Maturing a nanobody against a RelE/ParE family toxin, one mutation at a time

The target is a type II toxin-antitoxin system RelE/ParE family toxin from Streptomyces, and the sequence shown may be one domain of it.

Target sequence: MRRCRVVYDPVAEKAHDAMPPRIRRRFDEVLAGTLATDPYGHGSSPVGGERDRRDATVDDVIIRYYVSGSVSTVTVVRVIRAEL

Starting nanobody, numbered sequentially along the chain: QVQLVESGGGSVQAGGSLRLSCAASGSTSSIIVMGWFRQAPGKEREGVAALVLGDGKTYYANSVKGRFTVSLDNAKNTVYLQMNSLKPEDTALYYCAAGPANPSGRDSINQADYWGQGTQVTVSA

Predicted structure:
């Protein structure tokens, strides 16, 4: 199973870096073990009929991301913490 | 660009049930989370329940867990709030909300860009 590189656009990177360190560390671990190895799996859903524009929840953190299969890259464009 | 229309509010006696609906239209692919907030007179607005559109995962305020259920009809872009075992303290104006809100670096399920006008729920003792 091939592993994708995970990159963050500026908006997503700011939200990622603002997470409490323990939550961010666990999110990074779960993401690396799930979507980075299978970016279309693990409960991921396409957005607006676009196969490569996806939403997924990773350890109670919701992300929107793009899959660039030709370069094995996941580009995260939104990071939203699931809390009420 | 997104319109939210709530319905289903009303009056009920304590212990009763109501089901609220929120239909979303417009540029709905921009929405990641839909949810319900409420505001009672003299109180701050509080989050009640939220649903992630992509995977159906749900989140609830502690005060409503076990009594309220949020669900999605994906074909209709409509989110429901089933409210059971209602109490007088559930009396409030209930708002449908959709997000994420887009302040840089503050993407949270509690933030929303789009709001409905609200539907009144009144629970009498």
């Amino acid at each position: 199973m091939r592993r994708c590189r995970v990159v963050y656009d500026p908006v997503a990177e700011k939200a990622h870096d603002a997470m409490p360190p323990r939550i961010r560390r666990r999110f990074d671990e779960v993401l690396a073990g799930t979507l980075a190895t299978d970016p279309y799996g693990h409960g991921s859903s396409p957005v607006g009929g676009e196969r490569d524009r996806r939403d997924a929840t990773v350890d109670d953190v919701i992300i929107r991301y793009y899959v660039s299969g030709s370069v094995s890259t996941v580009t995260v464009v939104r990071v939203i913490r699931a809390e009420l | 660009q997104v319109q939210l229309v709530e319905s289903g509010g009303g009056s009920v006696q304590a212990g009763g049930s109501l089901r609220l609906s929120c239909a979303a239209s417009g540029s709905t692919s921009s929405i990641i989370v839909m949810g319900w907030f409420r505001q009672a007179p003299g109180k701050e607005r509080e989050g009640v329940a939220a649903l992630v559109l992509g995977d159906g995962k749900t989140y609830y305020a502690n005060s409503v867990k076990g009594r309220f259920t949020v669900s999605l009809d994906n074909a209709k872009n409509t989110v429901y709030l089933q409210m059971n075992s209602l109490k007088p303290e559930d009396t409030a104006l209930y708002y449908c909300a959709a997000g994420p809100a887009n302040p840089s670096g503050r993407d949270s399920i509690n933030q929303a860009d789009y709001w409905g006008q609200g539907t009144q729920v009144t629970v009498s003792a």

Every structure here is a computed model, and every effect on binding is a computational call based on how a structure prediction model scored the interface, not a measurement.

1. The first mutant carries G105H, in CDR3 of the nanobody. It is predicted to bind worse than the starting design, which stays the baseline. In the baseline, G105 only grazes the target's A15. The model does not settle on a reliable placement for the mutant, so its new contacts cannot be read. A likely reason is size: histidine puts a bulky ring where there was no side chain at all.

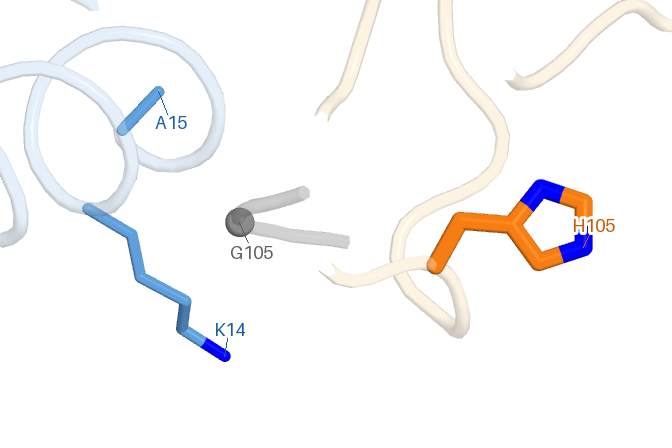
Close-up of G105H near the target's K14 and A15, with the old side chain in gray, the new one in orange and the target's residues in blue. Dashes in these pictures mark polar contacts in a single prediction; the text follows the consensus of the predictions, so the two can differ.

2. The next mutant carries D107V, also in CDR3. The mutation is predicted to be neutral, and the baseline is unchanged. D107 starts with a hydrogen bond between its backbone and that of the target's R81. With valine the bond is no longer seen, and the neighboring I109 of the binder loses its contact with the target's L84. These losses would suggest a penalty, so the contacts do not explain the result. The aspartate side chain itself had no listed contact, which may be why replacing it costs little.

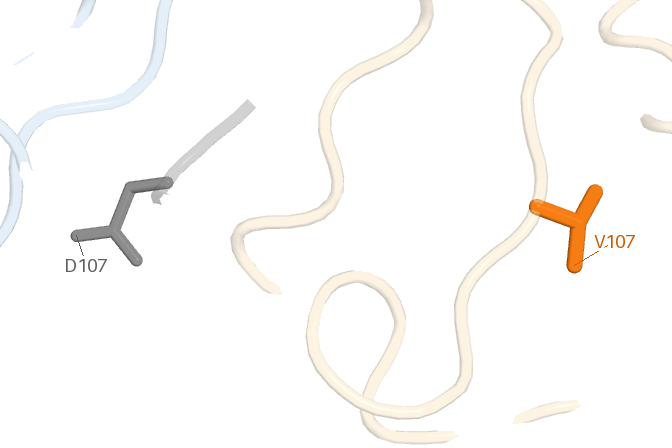
Close-up of D107V, where no target residue is close enough to be drawn.

3. This mutant carries I109S, further along CDR3. It is predicted to bind worse, so the starting design remains the baseline. I109 pairs backbone to backbone with the target's R81, and its side chain rests against the target's A82, E83 and L84. No dependable pose emerges for the serine version, so what replaces those contacts is unknown. The probable cost is the greasy surface: serine is smaller and polar, and offers little to A82 and L84.

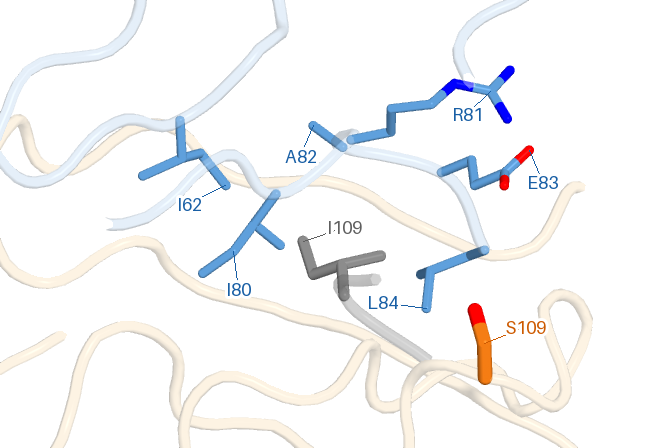
Close-up of I109S beside the target's I62, I80, R81, A82, E83 and L84.

4. Here the mutation is A50L, in CDR2. It is predicted to stabilize the complex, and the mutant becomes the new baseline. A50 sits close to the target's L84 but makes only slight contact. L50 reaches both A82 and L84 and lies firmly against them. Some older contacts give way: the binder's Y59 and N110 let go of L84, and I109 lets go of A82. The gain probably comes from leucine's larger hydrophobic side chain, which suits these two nonpolar target residues.

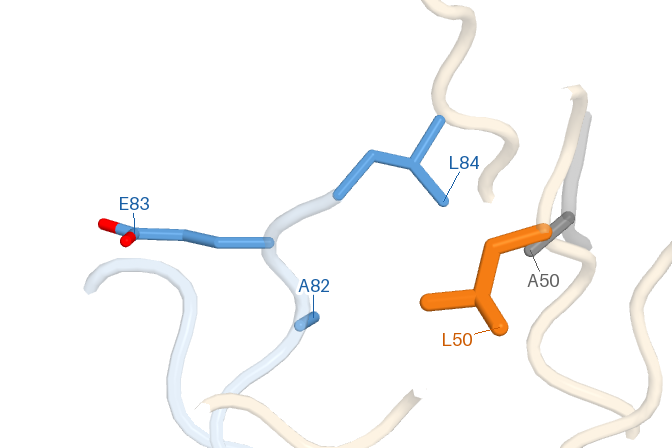
Close-up of A50L against the target's A82, E83 and L84.

5. Two CDR3 mutations arrive together, A101V and D107N. The pair is predicted to be beneficial, and both are carried forward in the baseline. Position 101 hardly changes in its contacts, with alanine and valine alike just brushing the target's R78. Position 107 changes more. In the A50L baseline, D107 has only a light touch on R81. N107 lies against R81, pairs with it backbone to backbone, and uses its side chain to hydrogen-bond the backbone of the target's A15. Asparagine's uncharged, polar side chain may suit that spot, but the two mutations were not separated, so neither can be given the credit.

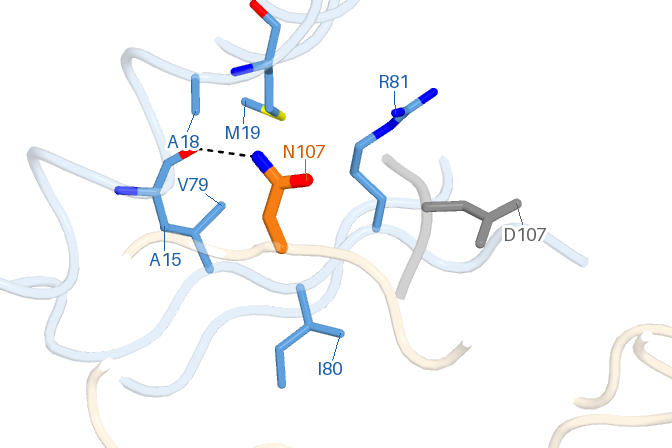
Close-up of D107N near the target's A15, A18, M19, V79, I80 and R81.

6. The mutation is N110R, near the end of CDR3. The mutant is predicted to bind better and becomes the baseline. N110 has no lasting contact with the target at this stage. R110 stretches along E83 and L84, and its side chain hydrogen-bonds the backbone of L84. Elsewhere, the binder's V33 in CDR1 settles against the target's I80. Arginine is long and positively charged, so its reach and its attraction to the acidic E83 plausibly account for the improvement.

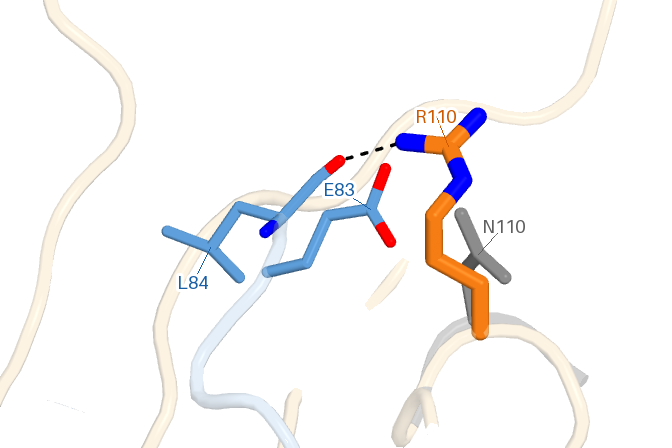
Close-up of N110R with the target's E83 and L84.

7. This mutant carries Y59E, in CDR2. It is predicted to bind far worse, and the baseline stands. Y59 hydrogen-bonds the target's D60 and lies against D60 and A82. E59 gives up all of that and rests on L84 instead. The binder's L50 and I109 pick up contacts with E83, and I109 also regains L84, but V33 loses I80 and N107 loses A15. Charge offers a simple explanation: glutamate brings a second negative group close to the acidic D60, and the aromatic ring is gone.

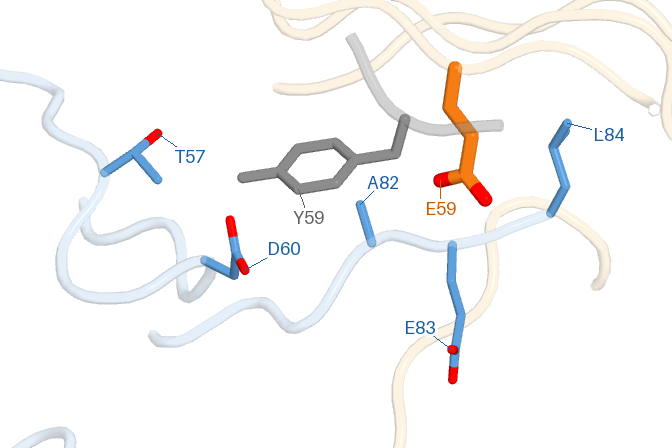
Close-up of Y59E near the target's T57, D60, A82, E83 and L84.

8. The mutation is S108H, in CDR3. It is predicted to be deleterious, and the baseline does not change. S108 makes a hydrogen bond to the target's E83. H108 bonds to the backbone of E83 instead and leans on both E83 and L84, which looks like a gain when viewed alone. However, the binder's R110 loses its own packing against those same two residues. The larger histidine probably competes with R110 for the space.

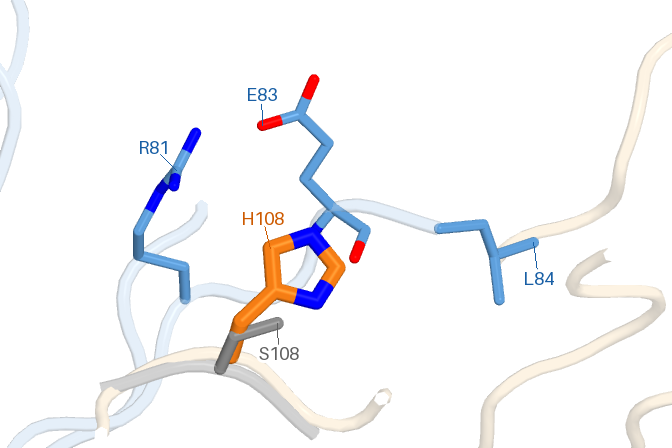
Close-up of S108H with the target's R81, E83 and L84.

9. Position 109 comes up again, now as I109R. The mutant is predicted to bind far worse, so the baseline is kept. In this baseline I109 makes only light contact with the target's I80, R81 and E83. R109 holds no lasting contact, and the whole binding pose shifts. P100 of the binder gains I80, while V33 loses I80, L50 loses A82 and N107 loses its bond to A15. As with serine earlier, a greasy side chain has been swapped for a polar one, which may be what the site tolerates poorly.

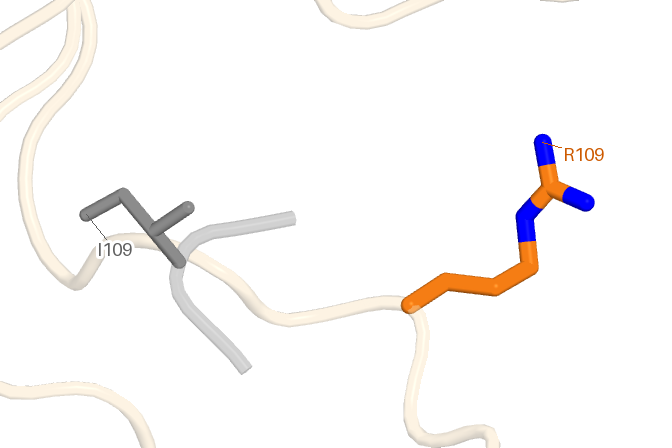
Close-up of I109R, where no target residue is close enough to be drawn.

10. In CDR1, the mutation is S29F. It is predicted to make little difference, and the baseline remains in place. S29 uses its backbone to hydrogen-bond the target's R64, and F29 keeps that bond. The new aromatic ring also lies against the target's G48. Glycine has no side chain to meet the ring, so the added contact is probably worth little.

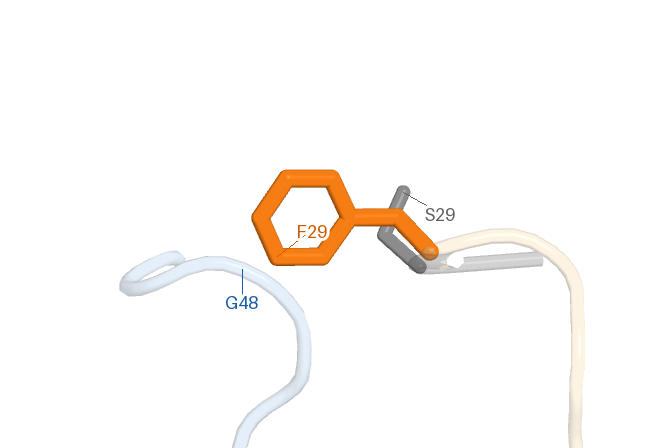
Close-up of S29F by the target's G48.

11. The mutation is G54K, in CDR2. It is predicted to destabilize the complex strongly, and the baseline holds. G54 hydrogen-bonds the target's S45 through its backbone. K54 bonds to S45 and to the backbone of G43, and presses on the target's D55 and A56. Despite these additions, the binder's Y59 loses both its bond and its packing with D60, and N107 loses its bond to A15. A long side chain in place of none may crowd the loop and cost more than it adds.

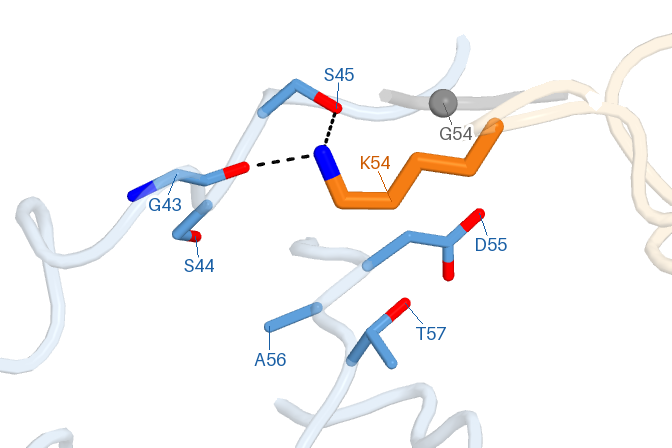
Close-up of G54K among the target's G43, S44, S45, D55, A56 and T57.

12. The same glycine is changed again, this time as G54R. The mutant is predicted to bind much worse, and the baseline is retained. R54 gathers many contacts: hydrogen bonds to S45, T57 and the backbones of G43 and D55 in the target, plus packing on A56. Yet the pose shifts. The binder's I32 loses R78, V33 loses I80, and the binder's own D55 loses its bond to the target's T57. Bulk is again the likely problem, as it was with lysine.

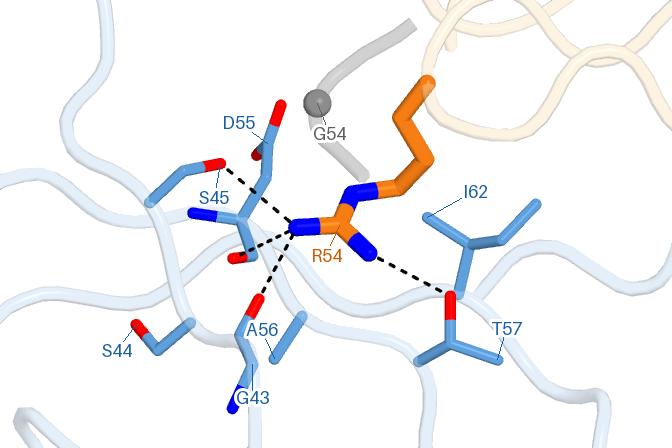
Close-up of G54R among the target's G43, S44, S45, D55, A56, T57 and I62.

13. I109N returns to CDR3. It is predicted to be highly deleterious, leaving the baseline as it was. The light contacts of I109 with I80, R81 and E83 vanish, and N109 replaces them with nothing lasting. The neighboring N107 loses its contacts with A15 and its backbone pairing with R81. Asparagine is polar where isoleucine is greasy, so the loss of hydrophobic character is again a reasonable inference.

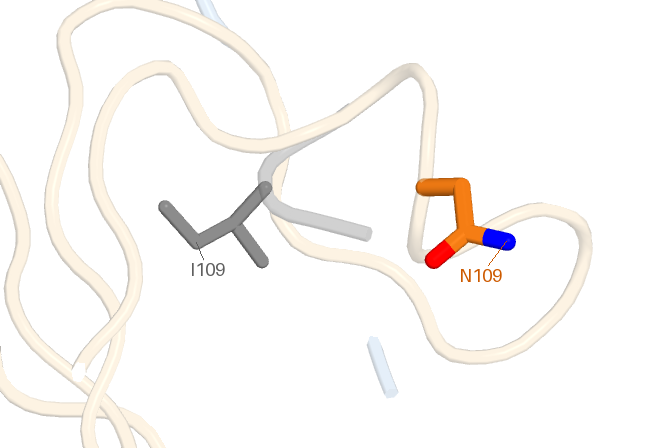
Close-up of I109N, where no target residue is close enough to be drawn.

14. Two CDR3 mutations are combined, V101A and I109G. The double mutant is predicted to bind far worse, and the baseline persists. V101 lies against the target's I80, while A101 only skims it. G109 keeps no steady contact. V33 also loses I80, L50 loses A82, and N107 loses its bond to A15. Both mutations trim away hydrophobic bulk, which probably hurts, but their separate shares cannot be told apart.

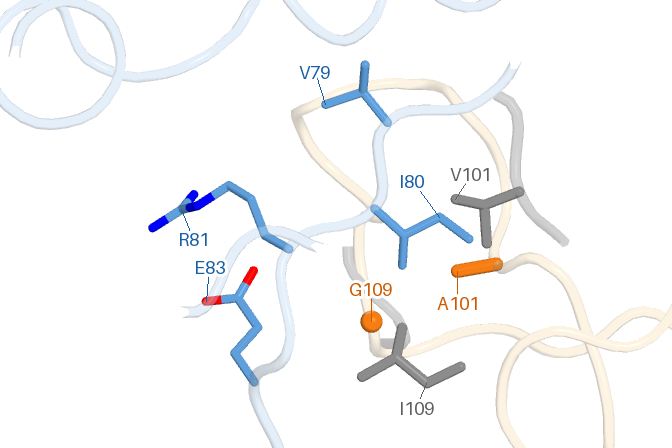
Close-up of V101A and I109G near the target's V79, I80, R81 and E83.

15. The mutation is L50D, in CDR2. Its predicted effect is a large loss of binding, and the baseline stays. L50 rests on the target's A82 and L84. The model gives no trustworthy pose for D50, so its contacts remain unknown. Aspartate is short and charged, a poor match for the nonpolar pair that leucine covered.

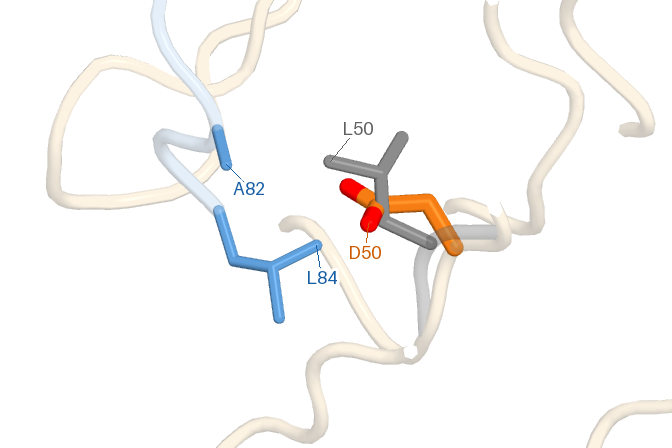
Close-up of L50D beside the target's A82 and L84.

16. The mutation is P100W, in CDR3. The mutant is predicted to bind worse, and the baseline is not replaced. Proline and tryptophan alike make only passing contact with the target's R78 and I80. The changes lie next door, where V101 loses I80 and N107 loses its packing on R81. Tryptophan's bulk may disturb these neighbors without earning a firm contact of its own.

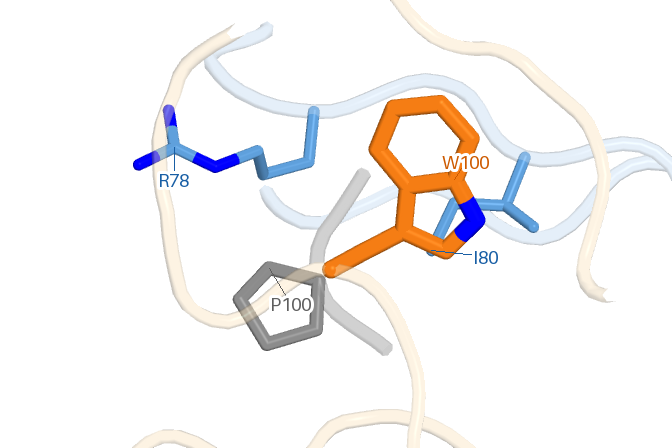
Close-up of P100W near the target's R78 and I80.

The overall best design is the baseline that carries A50L, A101V, D107N and N110R, and it is predicted to bind far better than the starting nanobody.

Final nanobody sequence: QVQLVESGGGSVQAGGSLRLSCAASGSTSSIIVMGWFRQAPGKEREGVALLVLGDGKTYYANSVKGRFTVSLDNAKNTVYLQMNSLKPEDTALYYCAAGPVNPSGRNSIRQADYWGQGTQVTVSA

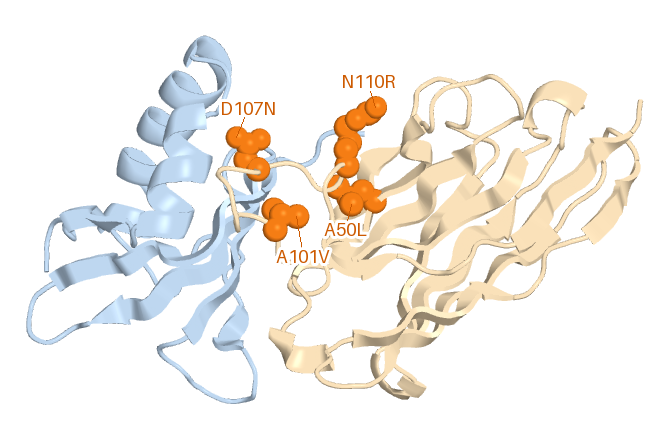
The whole final complex, with the target in pale blue, the binder in pale orange and the side chains that differ from the start as orange spheres.

What does this target want from a binder? The predictions favor a hydrophobic side chain at position 50, where leucine covers A82 and L84 and aspartate fails. They favor a long, positive side chain at 110, beside E83 and L84. At 59 they favor keeping tyrosine by D60, and avoiding the acidic glutamate.

Position 109 is best left as isoleucine. Serine, arginine and asparagine all score worse there, as does glycine, though glycine was tested only alongside V101A. The direct contacts of I109 are light in the later baselines, so they do not fully explain this sensitivity.

Some positions appear to want little bulk. Glycine is favored at 54 over lysine or arginine, even though both form extra bonds. Glycine at 105, serine at 108 and proline at 100 are each favored over the one larger residue tried. Position 29 seems tolerant, since its backbone does the bonding.

Valine at 101 and asparagine at 107 are favored as a pair, with their individual value unresolved. I32, V52, D55 and K57 of the binder also contact the target in the final model, but they were never mutated, so their importance is untested. The broader lesson is to judge a mutation by what its neighbors lose as well as by what it gains.